Minibinder substitutions against a Phytoplasma toprim domain-containing protein

Target sequence: VGLICVAQLLSQTQMDILKKEKIKVIIALDNDETGIKRNEALGEQLKEQQISYEIRRILPPYDKTCKDVDDLLRQYGKEAYQKCFLDPY

Starting binder: SSSLILMGKAPKNNEYIIARITRDGDEITAKVRFSNKDDDDDDDDETETFKYKAKSNSSDDMFKFIKILVKKLRKKKKFKFYLVLSQ

Structure prediction before any mutation:
Amino acid sequence: VGLICVAQLLSQTQMDILKKEKIKVIIALDNDETGIKRNEALGEQLKEQQISYEIRRILPPYDKTCKDVDDLLRQYGKEAYQKCFLDPY
Amino acid sequence: SSSLILMGKAPKNNEYIIARITRDGDEITAKVRFSNKDDDDDDDDETETFKYKAKSNSSDDMFKFIKILVKKLRKKKKFKFYLVLSQ
């Protein structure tokens, strides 16, 4: 059971692709107890592999109807997506 | 059942892409939406669909497709890419 939570981690092949293609990771998990543990385990894995990552969430009130950023863009449009999820850089 | 979201952001403007990547059997599909386009005529987001035939049951094939997709999209614009892991 605990291995099932850890088994949602990235494989070495997947991490190698992220590193080679310079893809940054955004961890967008729920803030419940299970999500916090997965955030920590996944973040530790990414840190060990020196893969850049951030943790972001869909903020209220959008979190009630949107499960992911695609929902946010589709349901609330470009402005909400840009204000609520895009990297401010 | 399984899906990933790939985001791209242009470094100098508000251009972005969002790709939802889903797998159905051995077919992996990316539906890519673009925030900006040259066409003047529509209310709809521009979308483009890419497909990939998985060689195994491994989720590694989703990432192999992402590698191909990122390379294709970089030829169009110098996006910075982010992979969103959710759920």

Every structure and binding outcome here came from prediction, and nothing was measured.

The first mutant combined R to L at position 33 and L to N at position 85, both in strands. Predicted binding was essentially unchanged, and the starting design remained the reference. L33 gave up a salt bridge to target D70 and rested against target K78. N85 lost contact with target L10 and V25 and one of two backbone hydrogen bonds, although new contacts elsewhere may have compensated.

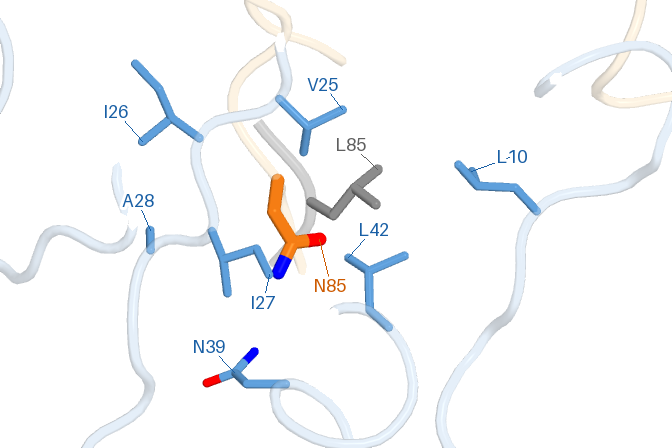
L to N at position 85 near target L10, V25, I26 and L42, with the old side chain gray, the new one orange and target residues blue. The close-ups each come from a single predicted structure, whose polar contacts are dashed; the text follows the consensus of the predictions, so the two can differ.

Two loop substitutions, K to R at position 37 and D to P at position 42, improved predicted binding, and this mutant became the reference. Neither original residue had touched the target consistently. R37 now made a hydrogen bond involving the backbone with target K78, and P42 lay against target R74. Either or both could have been responsible.

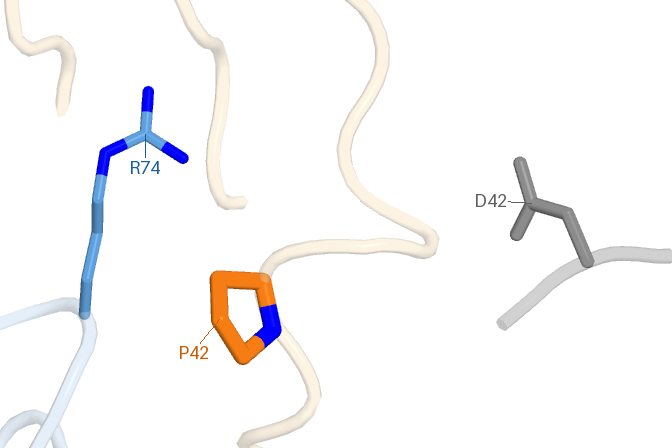
D to P at position 42 beside target R74, with the old binder overlaid on the new pose.

K to S at position 67, in the binder's helix, left predicted binding unchanged and was not kept. Serine hydrogen-bonded to target E21 and removed a positive charge near target K20. Binder K71 then sat close to K20, perhaps cancelling the benefit.

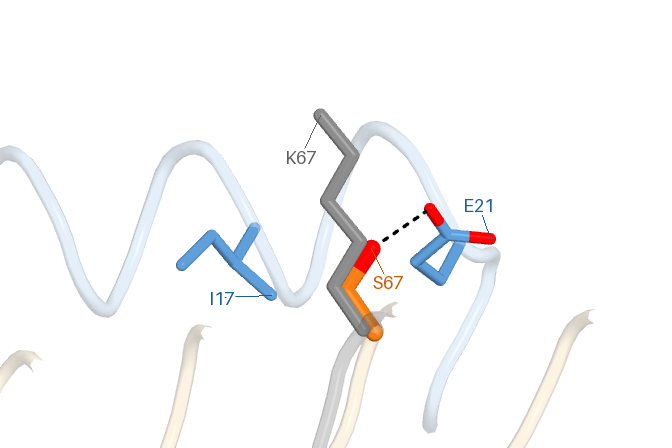
K to S at position 67, with target I17 and E21.

With L to M at position 83, in the binder's fifth strand, predicted binding was reduced. Methionine preserved the backbone hydrogen bonds to target K24 and I26 and reached target L18, but binder V70 lost contact with target I23. Branched leucine may have fitted this hydrophobic spot better, and it was retained.

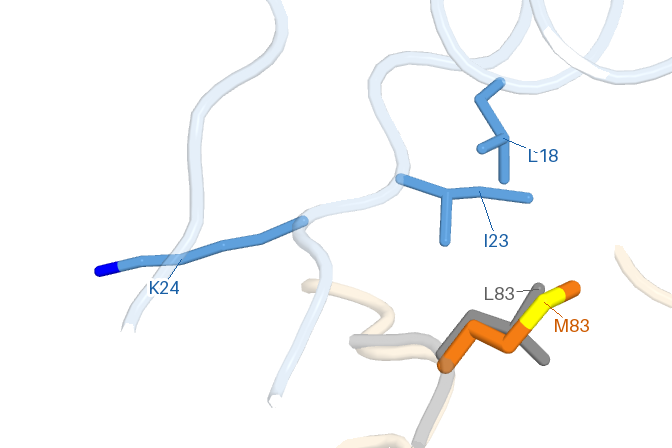
L to M at position 83, with target L18, I23 and K24.

K to R at position 71, in the helix, made no real difference to predicted binding and was dropped. Both residues formed a salt bridge with target E21. Arginine added packing there but also brought its charge near target K20.

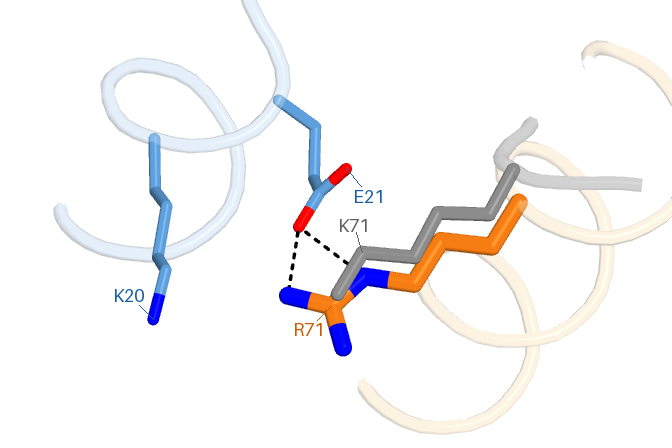
K to R at position 71, with target K20 and E21.

Pairing P to I at loop position 42 with R to K at helix position 74 reduced predicted binding, so the reference stood. Isoleucine lost proline's contact with target R74 and only grazed target L73 and K78. Lysine reproduced arginine's salt bridge and hydrogen bond to target E21, which made the loop substitution the likelier cause.

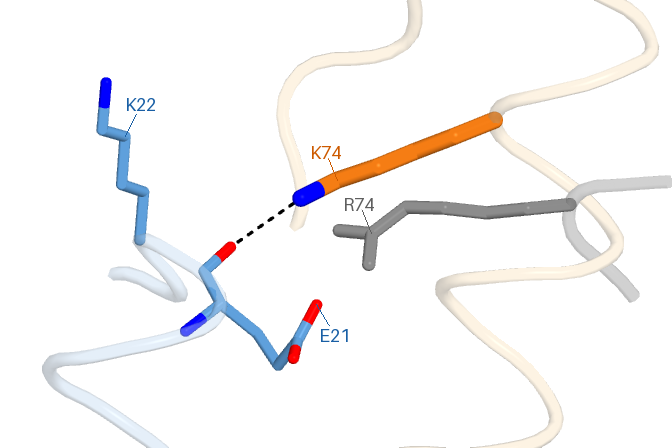
R to K at position 74, with target E21 and K22.

F to R at position 81, in the fifth strand, lowered predicted binding and was discarded. The backbone hydrogen bond to target K24 survived, but binder V70 and Y16 lost contact with target I23 and L73, respectively. The aromatic ring may have supported the surrounding packing in a way a charged side chain could not.

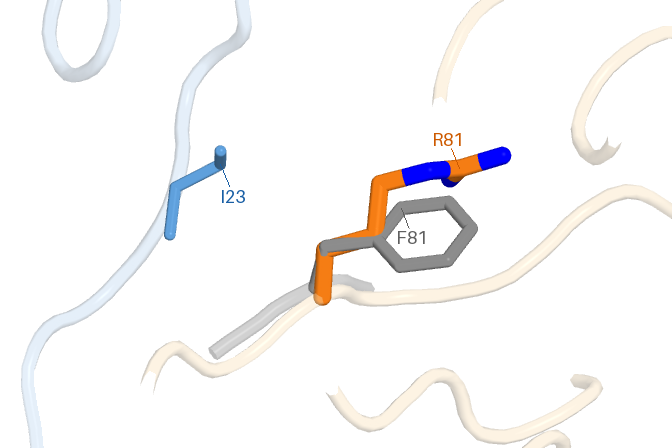
F to R at position 81, beside target I23.

After S to R at position 86, just past that strand, predicted binding fell, and serine was kept. Arginine exchanged contact with target A28 for a salt bridge to target D30. The binder shifted, losing contacts with target D70 and L73, which suggested that the long side chain was accommodated at the expense of the wider interface.

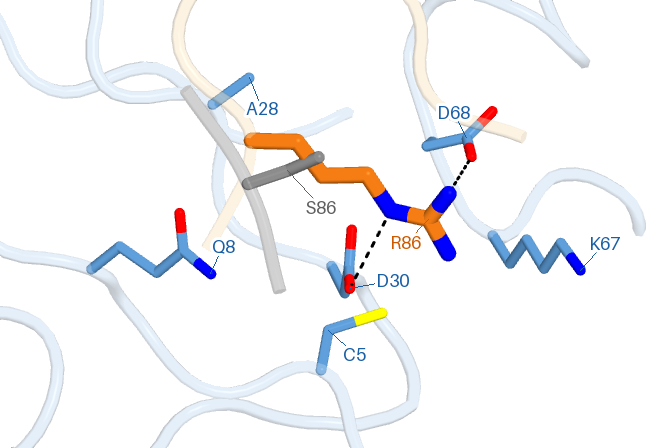
S to R at position 86, with target A28, D30 and D68.

Two helix substitutions, S to Y at position 59 and R to F at position 74, reduced predicted binding and were not adopted. Tyrosine only brushed target Q14, where serine had made a hydrogen bond. Phenylalanine lost both polar links to target E21 and found no stable partner. Either loss could have mattered.

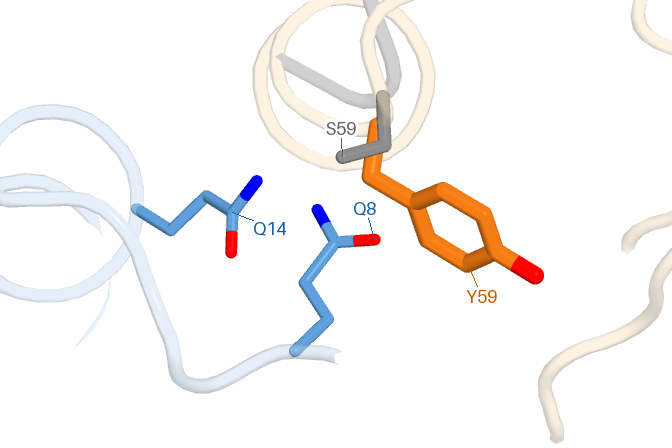
S to Y at position 59, with target Q8 and Q14.

For Y to I at position 16, in the second strand, together with S to T at position 86, predicted binding was reduced and the reference stayed. Tyrosine had lain against target L73 and K78, whereas the shorter isoleucine scarcely reached target Y81. Threonine loosened the contact with target A28. The two effects could not be separated.

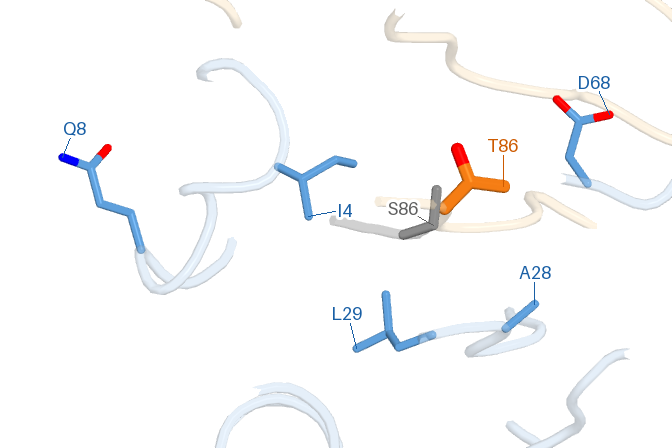
S to T at position 86, with target A28, L29 and D68.

L to G at position 83 reduced predicted binding sharply and was rejected. The backbone hydrogen bonds to target K24 and I26 remained, but binder V70 again parted from target I23. Glycine probably left a hydrophobic gap and made the strand more flexible, a greater disturbance than methionine had caused.

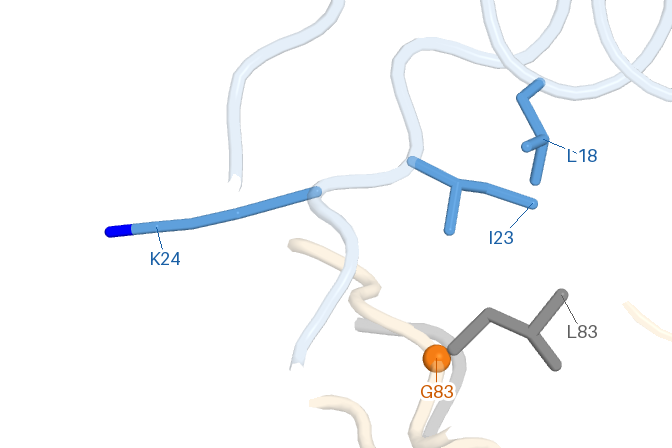
L to G at position 83, with target L18, I23 and K24.

When R to K at position 74 was made alone, predicted binding was unchanged, and the reference kept its arginine. Either side chain supplied the salt bridge and the hydrogen bond to the backbone of target E21. This pointed to isoleucine at binder position 42 as the source of the earlier double mutant's decline.

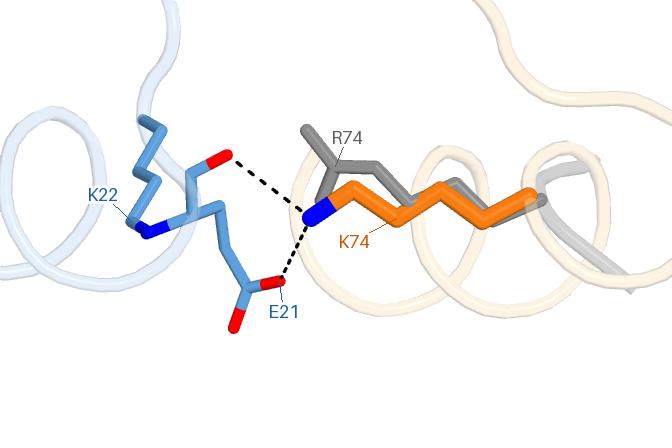
R to K at position 74 as a single substitution, with target E21 and K22.

Combining R to D at position 74 with L to W at position 85 reduced predicted binding, and neither was kept. Aspartate lost the links to target E21, whose negative charge it shared. Tryptophan maintained the backbone pairing but touched target L10 and L42 instead of V25, while binder V70 lost target I23. Charge reversal, added bulk or both may have been responsible.

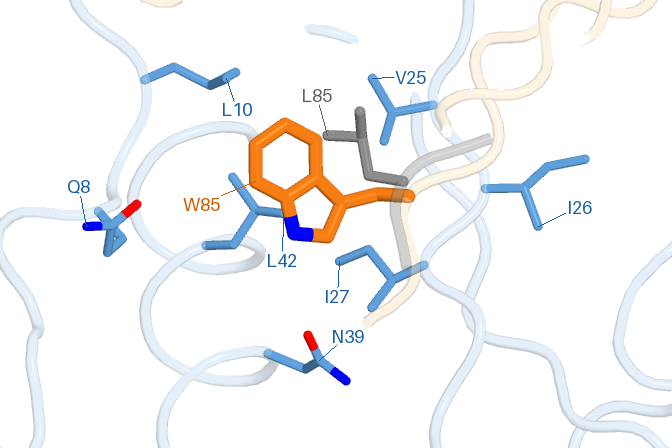
L to W at position 85, with target L10, V25, I26 and L42.

M to Q at position 7, in the first strand, improved predicted binding and gave a new reference. Methionine had simply rested against target Y81. Glutamine hydrogen-bonded to Y81 and to the backbone of target F85, and touched target L86. Binder I5, K9 and Y16 also gained contacts along that target helix, while some with target D68, D70 and L73 disappeared. The amide probably helped by satisfying polar groups within a largely hydrophobic patch.

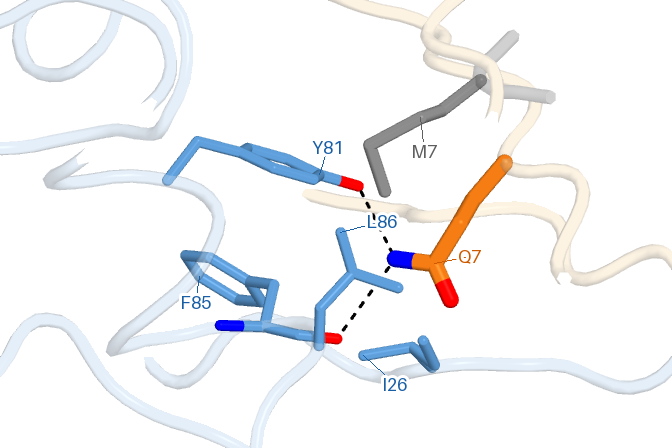
M to Q at position 7, with target Y81, F85 and L86.

R to T at position 33, in the third strand, left predicted binding about the same and was not carried forward. Threonine lost arginine's contact with target K78, and binder S35 lost its hydrogen bond to the same residue. Both interactions appeared dispensable.

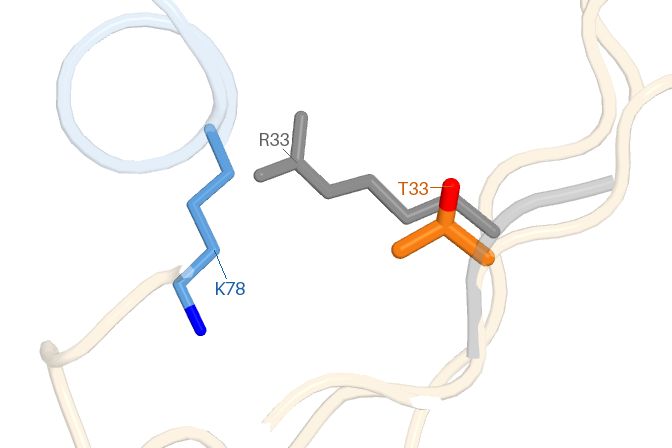
R to T at position 33, beside target K78.

With Y to F at position 82 and L to G at position 83, predicted binding was reduced, and the reference held. Both fifth-strand residues kept their contact with target K24 but lost target I26, including a backbone hydrogen bond from position 83. Glycine's earlier result made it the likelier cause, and phenylalanine's own effect remained unknown.

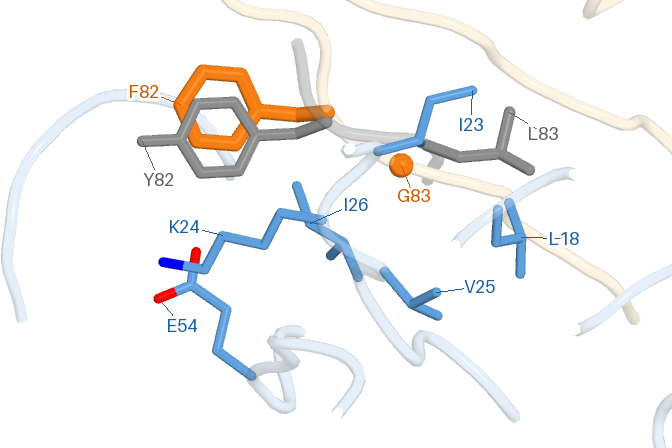
Y to F at position 82 and L to G at position 83, with target K24, V25 and I26.

D to N at loop position 45, made with L to R at position 83, lowered predicted binding and was set aside. Neutral asparagine lost the salt bridge to target K78. Arginine formed one with target E54, but lay near the like charge of target R56 and gave up that position's backbone hydrogen bonds to target K24 and I26. Disturbed strand pairing and the lost charge could both have contributed.

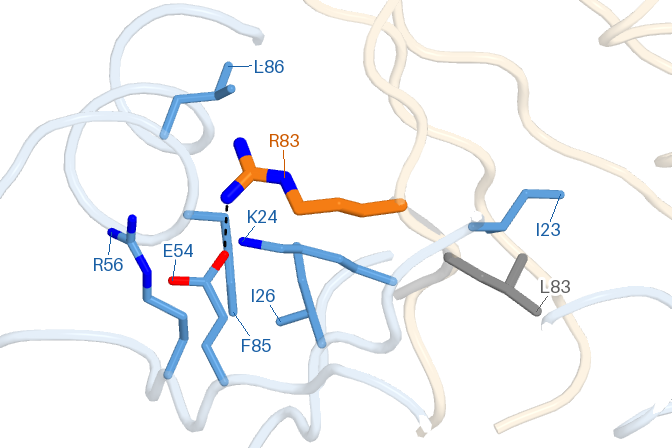
L to R at position 83, with target K24, I26, E54 and R56.

V to Y at strand position 84, with Q to Y at terminal position 87, reduced predicted binding and was not retained. Y84 added target A28, D68 and V69 to valine's contacts with target I26 and F85, while Y87 touched target R38 as glutamine had. Binder Q7 lost its links to target F85 and L86, so the added bulk may have displaced more useful interactions.

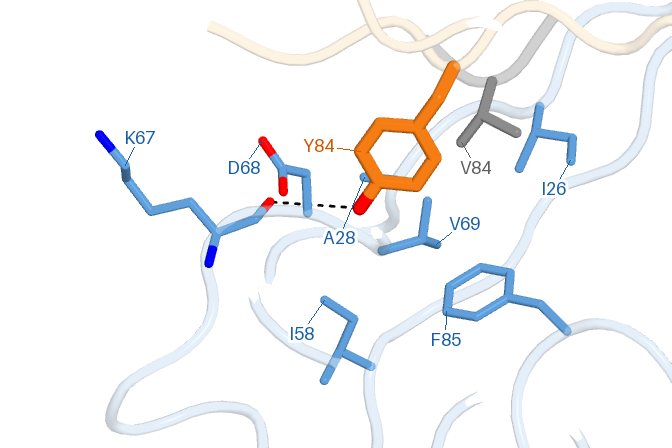
V to Y at position 84, with target I26, A28, D68, V69 and F85.

The best design carried K to R at position 37, D to P at position 42 and M to Q at position 7. Its predicted binding was improved over the start, and its interface was modelled with confidence.

Final binder: SSSLILQGKAPKNNEYIIARITRDGDEITAKVRFSNRDDDDPDDDETETFKYKAKSNSSDDMFKFIKILVKKLRKKKKFKFYLVLSQ

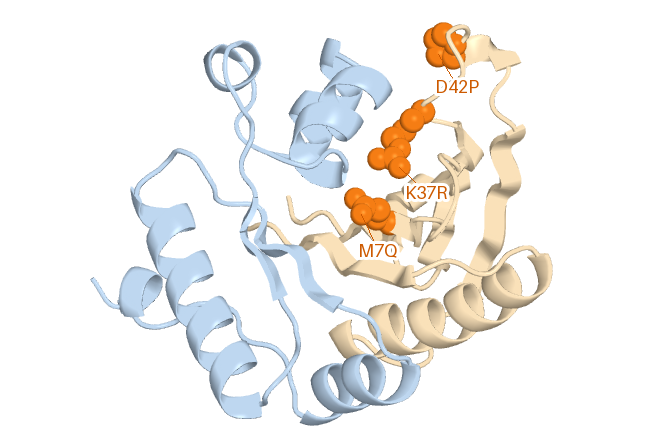
The final complex, with the target pale blue, the binder pale orange and side chains that differ from the start as orange spheres.

Overall, the predictions favored a binder whose residues 81 to 85 paired with the target strand from K24 to A28, with leucine at 83 and phenylalanine at 81. Glutamine at binder position 7 suited the target helix bearing Y81 and F85, and arginine at 37 with proline at 42 was the preferred loop combination. The binder's helix presented hydrophobic F63 and V70 to target L10, L18 and I23, polar S59 and D60 to target Q14, and a positive residue at 74, arginine or lysine, to target E21. Binder positions 33, 67 and 71 tolerated the substitutions tried.

The predictions disfavored replacing binder L83, above all with glycine, and placing arginine at 81 or 86. Isoleucine at 42, tyrosine at 84 and loss of the positive charge at 74 also looked unfavorable, although each was seen only in double mutants. A new salt bridge or extra packing was generally not enough to improve predicted binding when the surrounding fit was disturbed.